Biochemist: The target is the PadR N-terminal domain-containing transcription regulator from Micrococcales.

Target sequence: MTTVDWNQELIRAALPQAVLAVLRNGESHGYAIAELLREHGFERIKGGTLYPLLKRLEDQGLVEHRWQHDRAGPGRKQFALTGHGRTELERAVAAWQQMDSALTTLRSTRKEQP

Starting antibody Fv, numbered sequentially along each chain: VH: EVQLVESGGGLVQPGGSLRLSCAASGYTRPFGDLNWVRQAPGKGLEWMGWIGARSGSAIYADSVKGRFTFSLDTSKSTAYLQMNSLRAEDTAVYYCARAGSPFHFAYWGQGTLVTVSS VL: DIQMTQSPSSLSASVGDRVTITCKASQNIDEELAWYQQKPGKAPKALIYSADILQSGVPYRFSGSGSGTDFTLTISSLQPEDFATYYCQQDLSDTDTFGQGTKVEIK

A model of the two together, with the target as the first chain:
């Protein structure tokens, strides 16, 4: 009695692109990123998932950070999309659209019996 | 103004079942996700799990996994908690709670008491 | 799961006292910590999120500090309405975890 969590599978694939898309509109700290994601249907992207992803995107040169130093304790990172990140976001969008088109074609294709 | 109201609590025998409701009102954002938290008499808060309406996904704490099921009816802005195979240690006040920005619980219902006793 | 340990379990204080409650996480949770106040027979009420950001409508005598594993809730001048149980909660991981609570009582 196990159903596949298709939304979770799709979220896993789409999350890097979604984060880049959030950052295209301006730099943001992790809370603001998570809230915008939640507003758009990525309902439970907590820091334990989001920060490793942001680190990976930064290592790839797609995002960068600066420290906000107006609080006690460790500073809070502000993330921004790089120029390379903008280019990769456009490529990711195109790739997603191509995959959607391919899946649509496969679902519509059937072989009728004579 | 977001408001959450639990209902359906009561007295039930061990091994029995009960369904709780959590009705949301005054909402300016789509009803989307909800947490369940319980508190045994004189004890601390225990997070029981979460359900998301858009994803259809649910996460259950180990203490209730397999016995409890979360569901949503978005047309009624209502979440449900189906409790089966109830045990004495399930006696608690049951709260529904919604995360604010971003994930701390900014909105709580008043709670509904479930007593599991023979 | 990330374990949250509060201390003290209870304390007695007088109106006007400065009260400090600590919360320790079993692993680094950055600033992903919230504090709640609960009075008998009532639902918990959010006080602080993100370790040090005050929830709207919460009096300024409440403050939070800390990051990583060690966190503090401070009430700068205790008021009669502040006698309650206080809980910390990590919200970094998919499973939310509460501390066991700290009861603040009238001396």
């Amino acid at each position: 009695m196990t159903t596949v969590d298709w939304n979770q599978e799709l979220i896993r694939a789409a999350l890097p692109q979604a984060v880049l898309a959030v950052l295209r509109n301006g730099e943001s700290h992790g809370y603001a990123i998570a809230e915008l994601l939640r507003e758009h249907g990525f309902e439970r992207i907590k820091g334990g998932t989001l920060y490793p992803l942001l680190k990976r995107l930064e290592d790839q040169g797609l995002v960068e950070h600066r420290w906000q130093h107006d609080r006690a304790g460790p500073g809070r990172k502000q993330f921004a999309l790089t120029g390379h990140g903008r280019t990769e976001l456009e490529r990711a969008v195109a790739a997603w659209q191509q995959m959607d088109s391919a899946l649509t074609t496969l679902r519509s294709t059937r072989k009728e019996q004579p | 103004e977001v408001q959450l109201v639990e209902s359906g609590g009561g007295l039930v025998q061990p091994g029995g079942s009960l369904r709780l409701s959590c009705a949301a009102s005054g909402y300016t954002r789509p009803f989307g996700d909800l947490n369940w938290v319980r508190q045994a008499p004189g004890k601390g808060l225990e997070w029981m799990g979460w359900i998301g309406a858009r994803s259809g996904s649910a996460i259950y704490a180990d203490s209730v996994k397999g016995r409890f099921t979360f569901s949503l009816d978005t047309s009624k802005s209502t979440a449900y908690l189906q409790m089966n195979s109830l045990r004495a240690e399930d006696t608690a006040v049951y709260y529904c709670a919604r995360a604010g920005s971003p994930f701390h619980f900014a909105y709580w219902g008043q709670g509904t008491l479930v007593t599991v006793s023979s | 799961d990330i374990q949250m340990t509060q201390s003290p379990s209870s304390l007695s204080a007088s109106v006007g006292d400065r009260v400090t409650i600590t919360c320790k996480a079993s692993q680094n949770i950055d600033e992903e910590l919230a504090w709640y106040q609960q009075k008998p027979g009532k639902a918990p009420k959010a006080l602080i999120y993100s370790a040090d950001i005050l929830q709207s409508g919460v009096p300024y005598r409440f403050s939070g500090s800390g990051s990583g594993t060690d966190f503090t809730l401070t009430i700068s001048s205790l008021q009669p309405e502040d006698f309650a149980t206080y809980y910390c909660q990590q919200d970094l991981s998919d499973t939310d975890t509460f501390g066991q609570g700290t009861k603040v009582e009238i001396k």

Structural biologist: The structures and binding effects here may be plausible, but all are computed rather than measured.

Biochemist: What does light-chain Leu92Phe do?

Structural biologist: Predicted binding improves, and this variant becomes the reference. Both residues, in CDR-L3, rest against target Gly47 and Gly48 and make a backbone hydrogen bond to Gly48. Glycines leave the helix backbone exposed, and a flat ring probably covers it better.

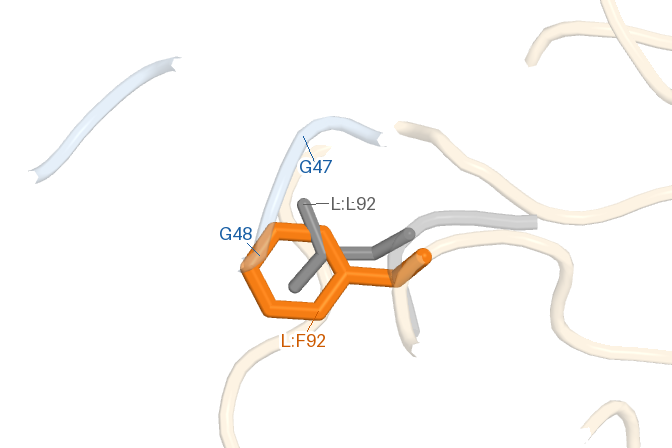
Light-chain Leu92Phe beside target Gly47 and Gly48, with the old side chain gray, the new one orange and target residues blue. In every panel, a dashed line is a polar contact in that particular model; some don't hold up in repeat predictions, and the text doesn't count them.

Biochemist: And light-chain Phe92Gly?

Structural biologist: Predicted affinity decreases. The backbone hydrogen bond survives but the packing on both target glycines disappears, suggesting that the side chain matters in its own right.

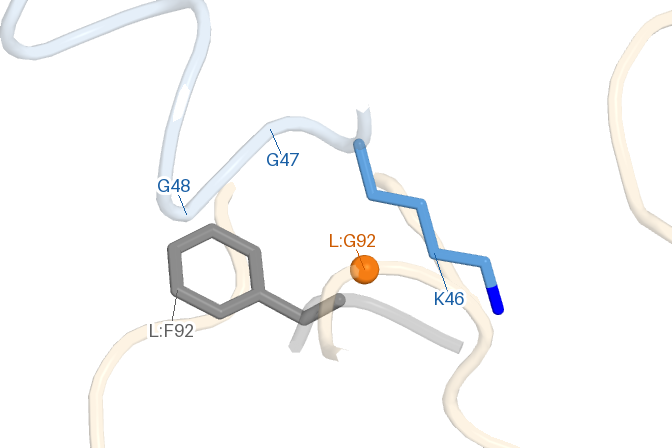
Light-chain Phe92Gly with target Lys46, Gly47 and Gly48.

Biochemist: What about heavy-chain Ser101Met, in CDR-H3?

Structural biologist: Predicted binding is essentially unchanged, so serine stays. Methionine leans on target Glu35 instead of hydrogen-bonding to it, and heavy-chain Asp33 loses its salt bridge to target Arg38.

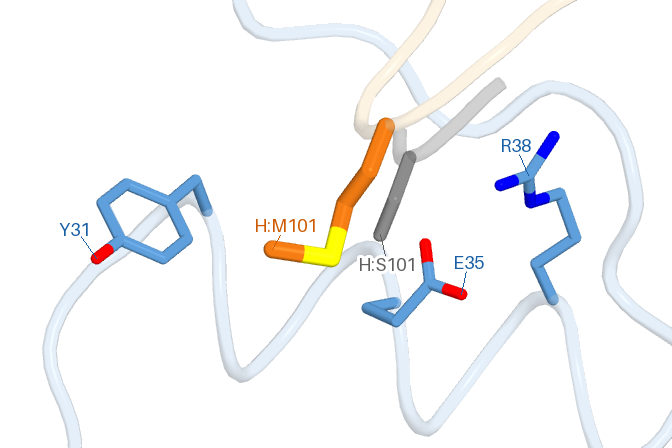
Heavy-chain Ser101Met with target Tyr31, Glu35 and Arg38.

Biochemist: Suppose we combine heavy-chain Trp50Gly and light-chain Asp91Gln.

Structural biologist: That is expected to hurt. The CDR-H2 tryptophan lies against target Glu43 and Arg44, whereas glycine hardly reaches Arg44. Light-chain 91 only skims the target either way, so losing the ring is the likelier cause.

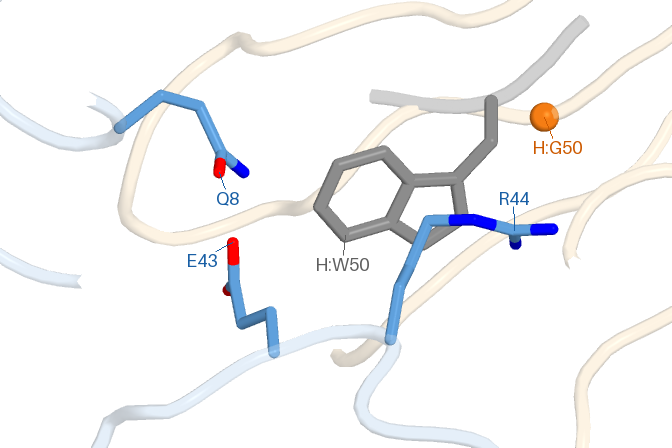
Heavy-chain Trp50Gly with target Gln8, Glu43 and Arg44.

Biochemist: How about heavy-chain Gly32Ser with light-chain Glu32Tyr and Ser93Lys?

Structural biologist: Predicted binding is reduced. The tyrosine gains packing on target Gly47 and Tyr51, and the new serine brushes Glu43. However, light-chain 93 loses its backbone hydrogen bond to target Lys46 and brings a positive charge near it. No single mutation can be blamed.

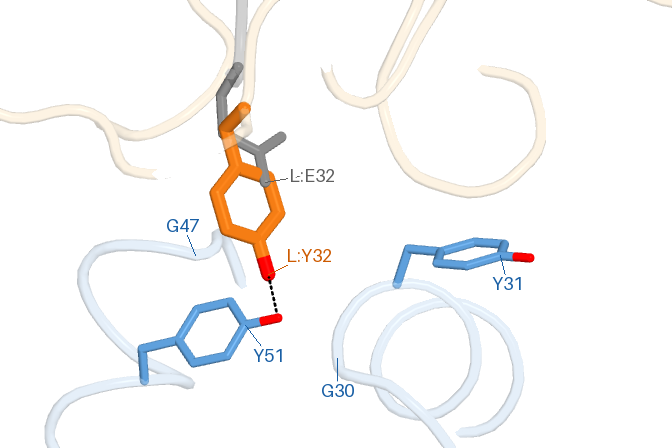
Light-chain Glu32Tyr with target Gly30, Tyr31, Gly47 and Tyr51.

Biochemist: What of heavy-chain Ala99Asp with light-chain Asp91Tyr and Phe92Tyr?

Structural biologist: Predicted affinity increases, and all three enter the reference. The contacts don't show why. Light-chain Tyr92 keeps phenylalanine's interactions, Tyr91 only grazes target Lys46, and heavy-chain 99 loses its backbone hydrogen bond to target Arg38, though its new charge may suit that arginine.

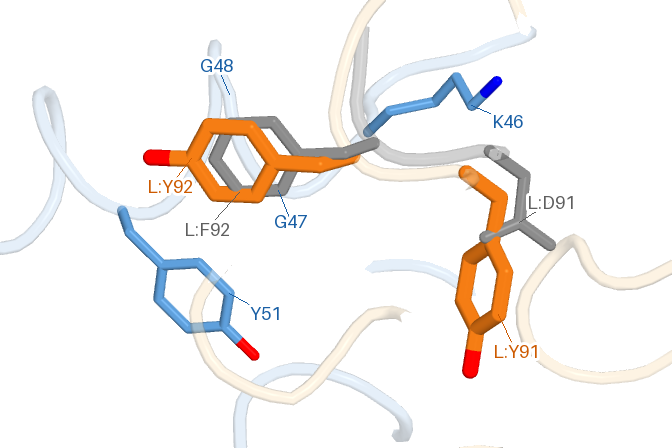
Light-chain Phe92Tyr and Asp91Tyr with target Lys46, Gly47, Gly48 and Tyr51.

Biochemist: And heavy-chain Arg29Lys with Gly52Lys?

Structural biologist: Predicted binding is sharply reduced. The lysines make only glancing contact with target Glu39 and Glu43, respectively, while heavy-chain Trp50 and Ser55 lose their packing and side-chain hydrogen bond to Glu43. A long side chain at 52 may crowd CDR-H2.

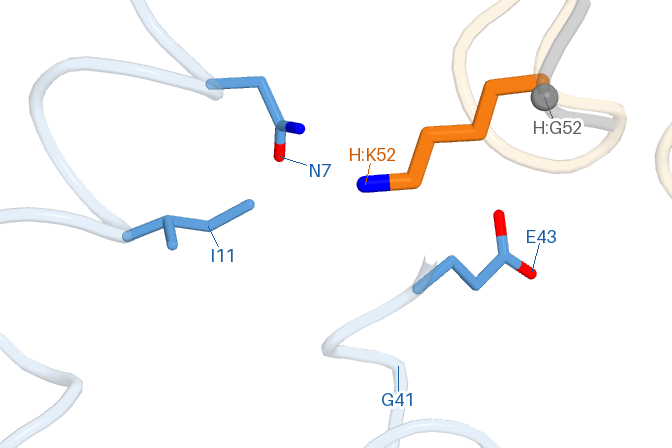
Heavy-chain Gly52Lys with target Asn7, Ile11, Gly41 and Glu43.

Biochemist: What happens with heavy-chain Ile59Tyr and light-chain Asp30Trp?

Structural biologist: Predicted affinity holds about level, and neither is kept. The tyrosine hydrogen-bonds to target Gln8 and rests on Arg44, while the tryptophan lies against Tyr51 and Lys77. Light-chain Asp96 loses its salt bridge to target Arg44, among other losses that perhaps offset the gains.

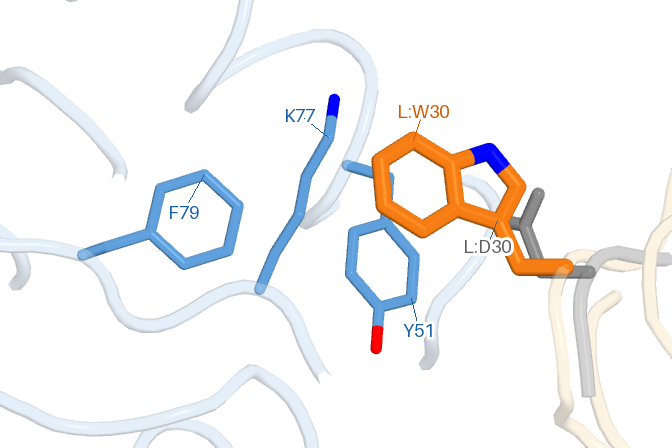
Light-chain Asp30Trp with target Tyr51, Lys77 and Phe79.

Biochemist: Take heavy-chain Asp33Ser with Asp99Glu.

Structural biologist: No real change in binding is predicted, so the reference stands. The longer glutamate forms a salt bridge with target Arg44, while serine gives up aspartate's marginal contact with Arg38.

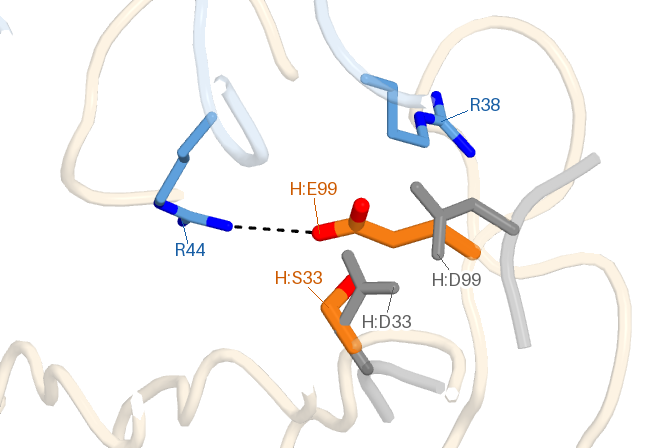
Heavy-chain Asp99Glu and Asp33Ser with target Arg38 and Arg44.

Biochemist: How do heavy-chain Gly52Asn and Ser55Met fare?

Structural biologist: They are expected to hurt. Asparagine hydrogen-bonds to target Glu43, and heavy-chain Arg54 trades a backbone bond for a salt bridge there. But methionine loses serine's hydrogen bonds to Glu43, and heavy-chain Trp50 stops packing on it. The original fit around this glutamate seems preferable.

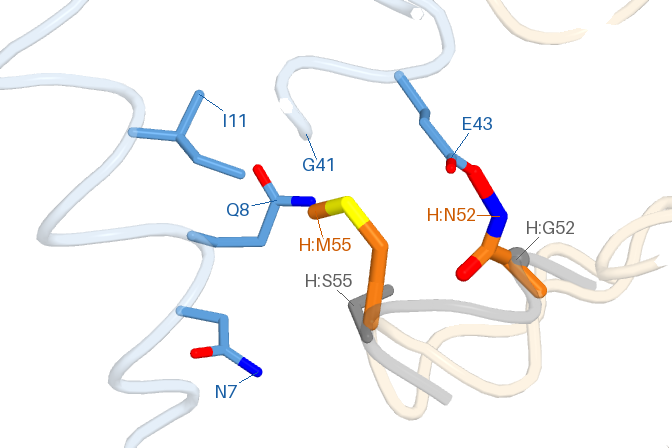
Heavy-chain Ser55Met and Gly52Asn with target Asn7, Gln8, Ile11, Gly41 and Glu43.

Biochemist: And heavy-chain Ser55Ala with light-chain Tyr91Ile?

Structural biologist: Predicted binding stays much the same, and neither is adopted. Alanine gives up the bonds to target Glu43 but makes a backbone hydrogen bond to Asn7, so the hydroxyl appears dispensable here. Isoleucine, like tyrosine, only skims target Lys46.

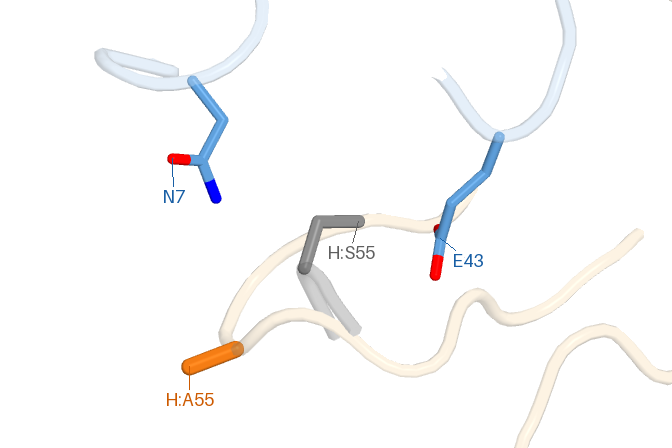
Heavy-chain Ser55Ala with target Asn7 and Glu43.

Biochemist: What does heavy-chain Gly52Lys do alone?

Structural biologist: Predicted affinity decreases, though less than when paired with Arg29Lys. Lysine presses against target Glu43 without forming a salt bridge, and light-chain Ser50 loses its hydrogen bond to target Tyr31. Despite the complementary charge, this position seems to have little room.

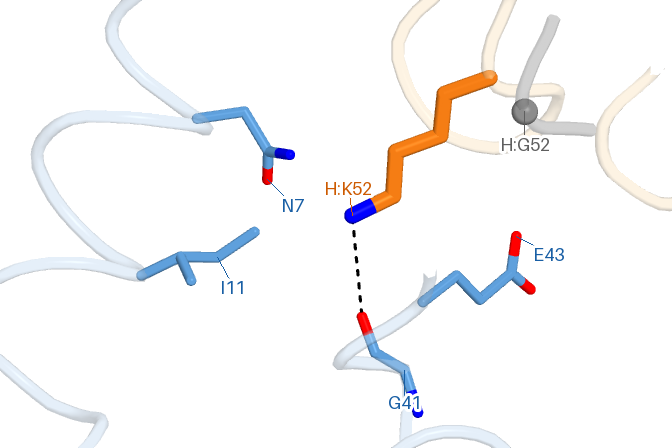
Heavy-chain Gly52Lys with target Asn7, Ile11, Gly41 and Glu43.

Biochemist: What about light-chain Asp30Tyr and Glu32Asp, in CDR-L1?

Structural biologist: They are expected to help, and both join the reference. Tyr30 packs against target Tyr51, which aspartate only brushed. The shorter acid at 32 leaves target Tyr31 to touch and hydrogen-bond with Tyr51, and light-chain Tyr92 now reaches it too. Surrounding that ring plausibly explains the pair's gain.

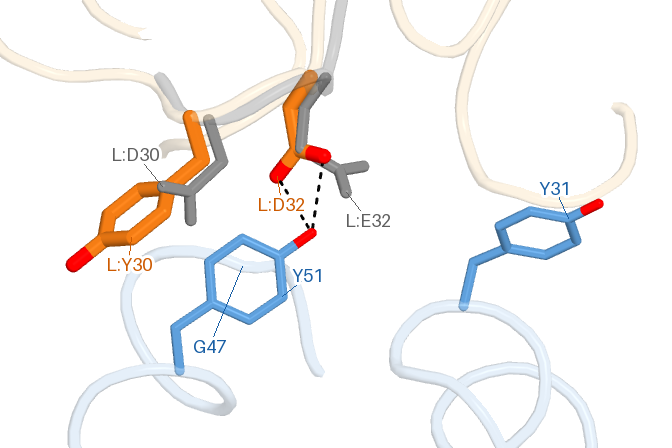
Light-chain Glu32Asp and Asp30Tyr with target Tyr31, Gly47 and Tyr51.

Biochemist: Consider heavy-chain Trp50Lys and Asp99Lys with light-chain Ile53Tyr.

Structural biologist: Predicted affinity decreases steeply, and the complex cannot be modelled reliably, so the new contacts are unknown. Removing the tryptophan and placing two lysines near target Arg38 and Arg44 could cost packing and add repulsion. The replaced CDR-L2 isoleucine only grazes target Tyr31 and Arg71.

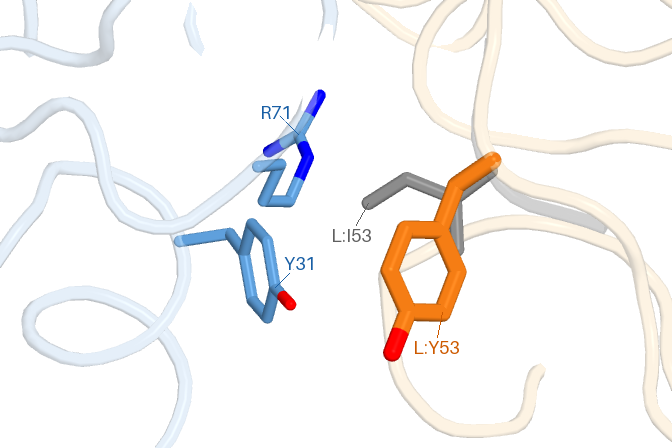
Light-chain Ile53Tyr with target Tyr31 and Arg71, the variant overlaid on the reference pose.

Biochemist: And heavy-chain Pro102Ile with light-chain Tyr91His and Asp94Glu?

Structural biologist: Predicted binding is reduced. Proline sits on target Tyr31 and makes a backbone hydrogen bond to Arg38; isoleucine instead contacts Ala34 and Arg38, and its backbone bonds to Glu35. Both light-chain positions keep their contacts, so a shifted CDR-H3 is my tentative explanation.

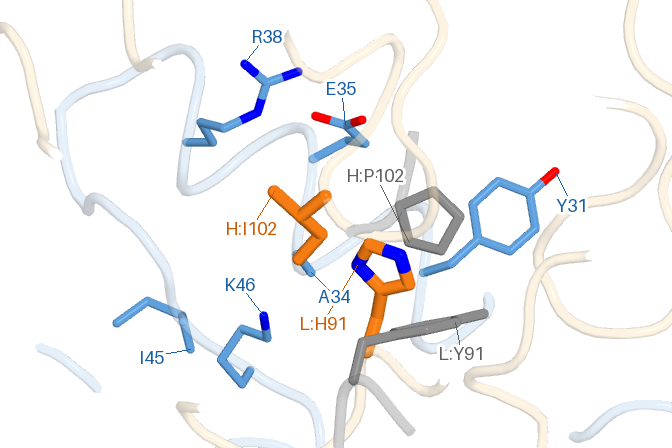
Heavy-chain Pro102Ile and light-chain Tyr91His with target Tyr31, Ala34, Glu35, Arg38, Ile45 and Lys46.

Biochemist: What does heavy-chain Phe103His do?

Structural biologist: It is expected to hurt. Phenylalanine nestles among target Ala34, Arg38, Arg44, Ile45 and Lys46. Histidine hydrogen-bonds to the Ile45 backbone but retains packing only on Lys46. The smaller, more polar ring probably fills this pocket less well.

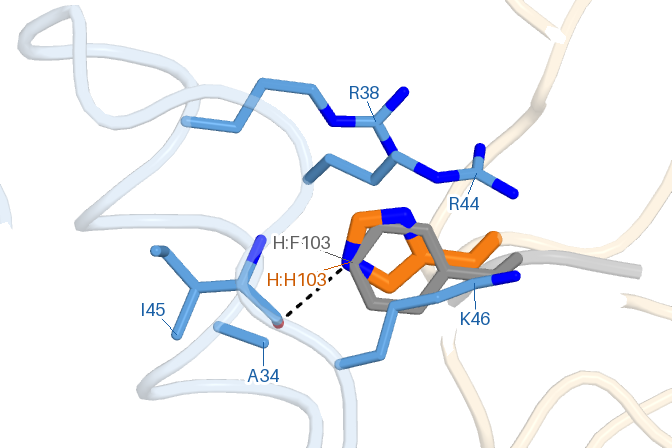
Heavy-chain Phe103His with target Ala34, Arg38, Arg44, Ile45 and Lys46.

Biochemist: How about heavy-chain Gly52Arg and Arg54His with light-chain Tyr92Thr?

Structural biologist: Predicted affinity decreases. The new arginine meets the like charge of target Arg44, while histidine contacts Glu43 but loses Gly41. Threonine adds a hydrogen bond to target Gly48 yet surrenders the ring's packing on Gly47, Gly48 and Tyr51. Any of these could contribute.

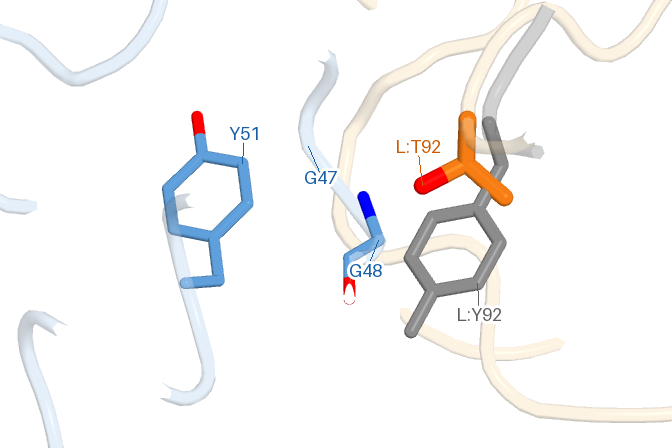
Light-chain Tyr92Thr with target Gly47, Gly48 and Tyr51.

Biochemist: Which design comes out best?

Structural biologist: The one with heavy-chain Ala99Asp and light-chain Asp30Tyr, Glu32Asp, Asp91Tyr and Leu92Tyr. Its predicted binding is greatly improved over the start, and its interface is modelled with confidence.

Final sequence: VH: EVQLVESGGGLVQPGGSLRLSCAASGYTRPFGDLNWVRQAPGKGLEWMGWIGARSGSAIYADSVKGRFTFSLDTSKSTAYLQMNSLRAEDTAVYYCARDGSPFHFAYWGQGTLVTVSS VL: DIQMTQSPSSLSASVGDRVTITCKASQNIYEDLAWYQQKPGKAPKALIYSADILQSGVPYRFSGSGSGTDFTLTISSLQPEDFATYYCQQYYSDTDTFGQGTKVEIK

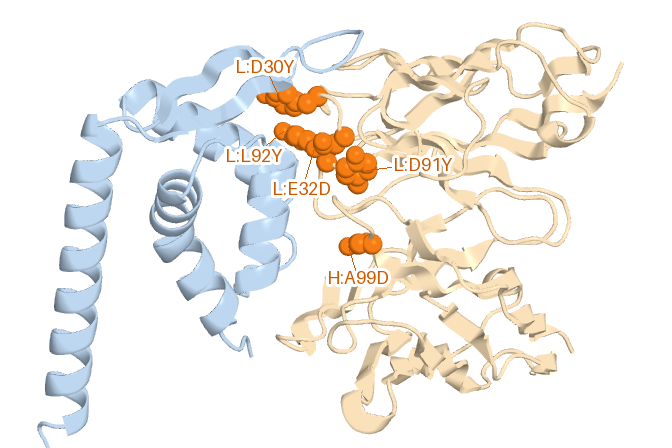
The final complex, with the target pale blue, the binder pale orange and side chains that differ from the start as orange spheres.

Biochemist: So what does this target want from a binder?

Structural biologist: The predictions favor aromatic rings at light-chain 92, over target Gly47 and Gly48, and at heavy-chain 103, where phenylalanine fills the pocket by target Ala34 and Ile45. Light-chain Tyr30 and Asp32 are favored as a pair around target Tyr51. On less direct evidence, keep heavy-chain Trp50 against target Glu43 and Arg44, and heavy-chain Pro102 on target Tyr31. The model also retains salt bridges from light-chain Asp96 to target Arg44 and Lys46, and from light-chain Asp52 to target Arg71, though neither aspartate is varied.

Leave heavy-chain 52 as glycine, since every variant enlarging it has reduced predicted binding. Avoid positive charges near target Arg38, Arg44 and Lys46, and avoid trading aromatic packing for an extra hydrogen bond.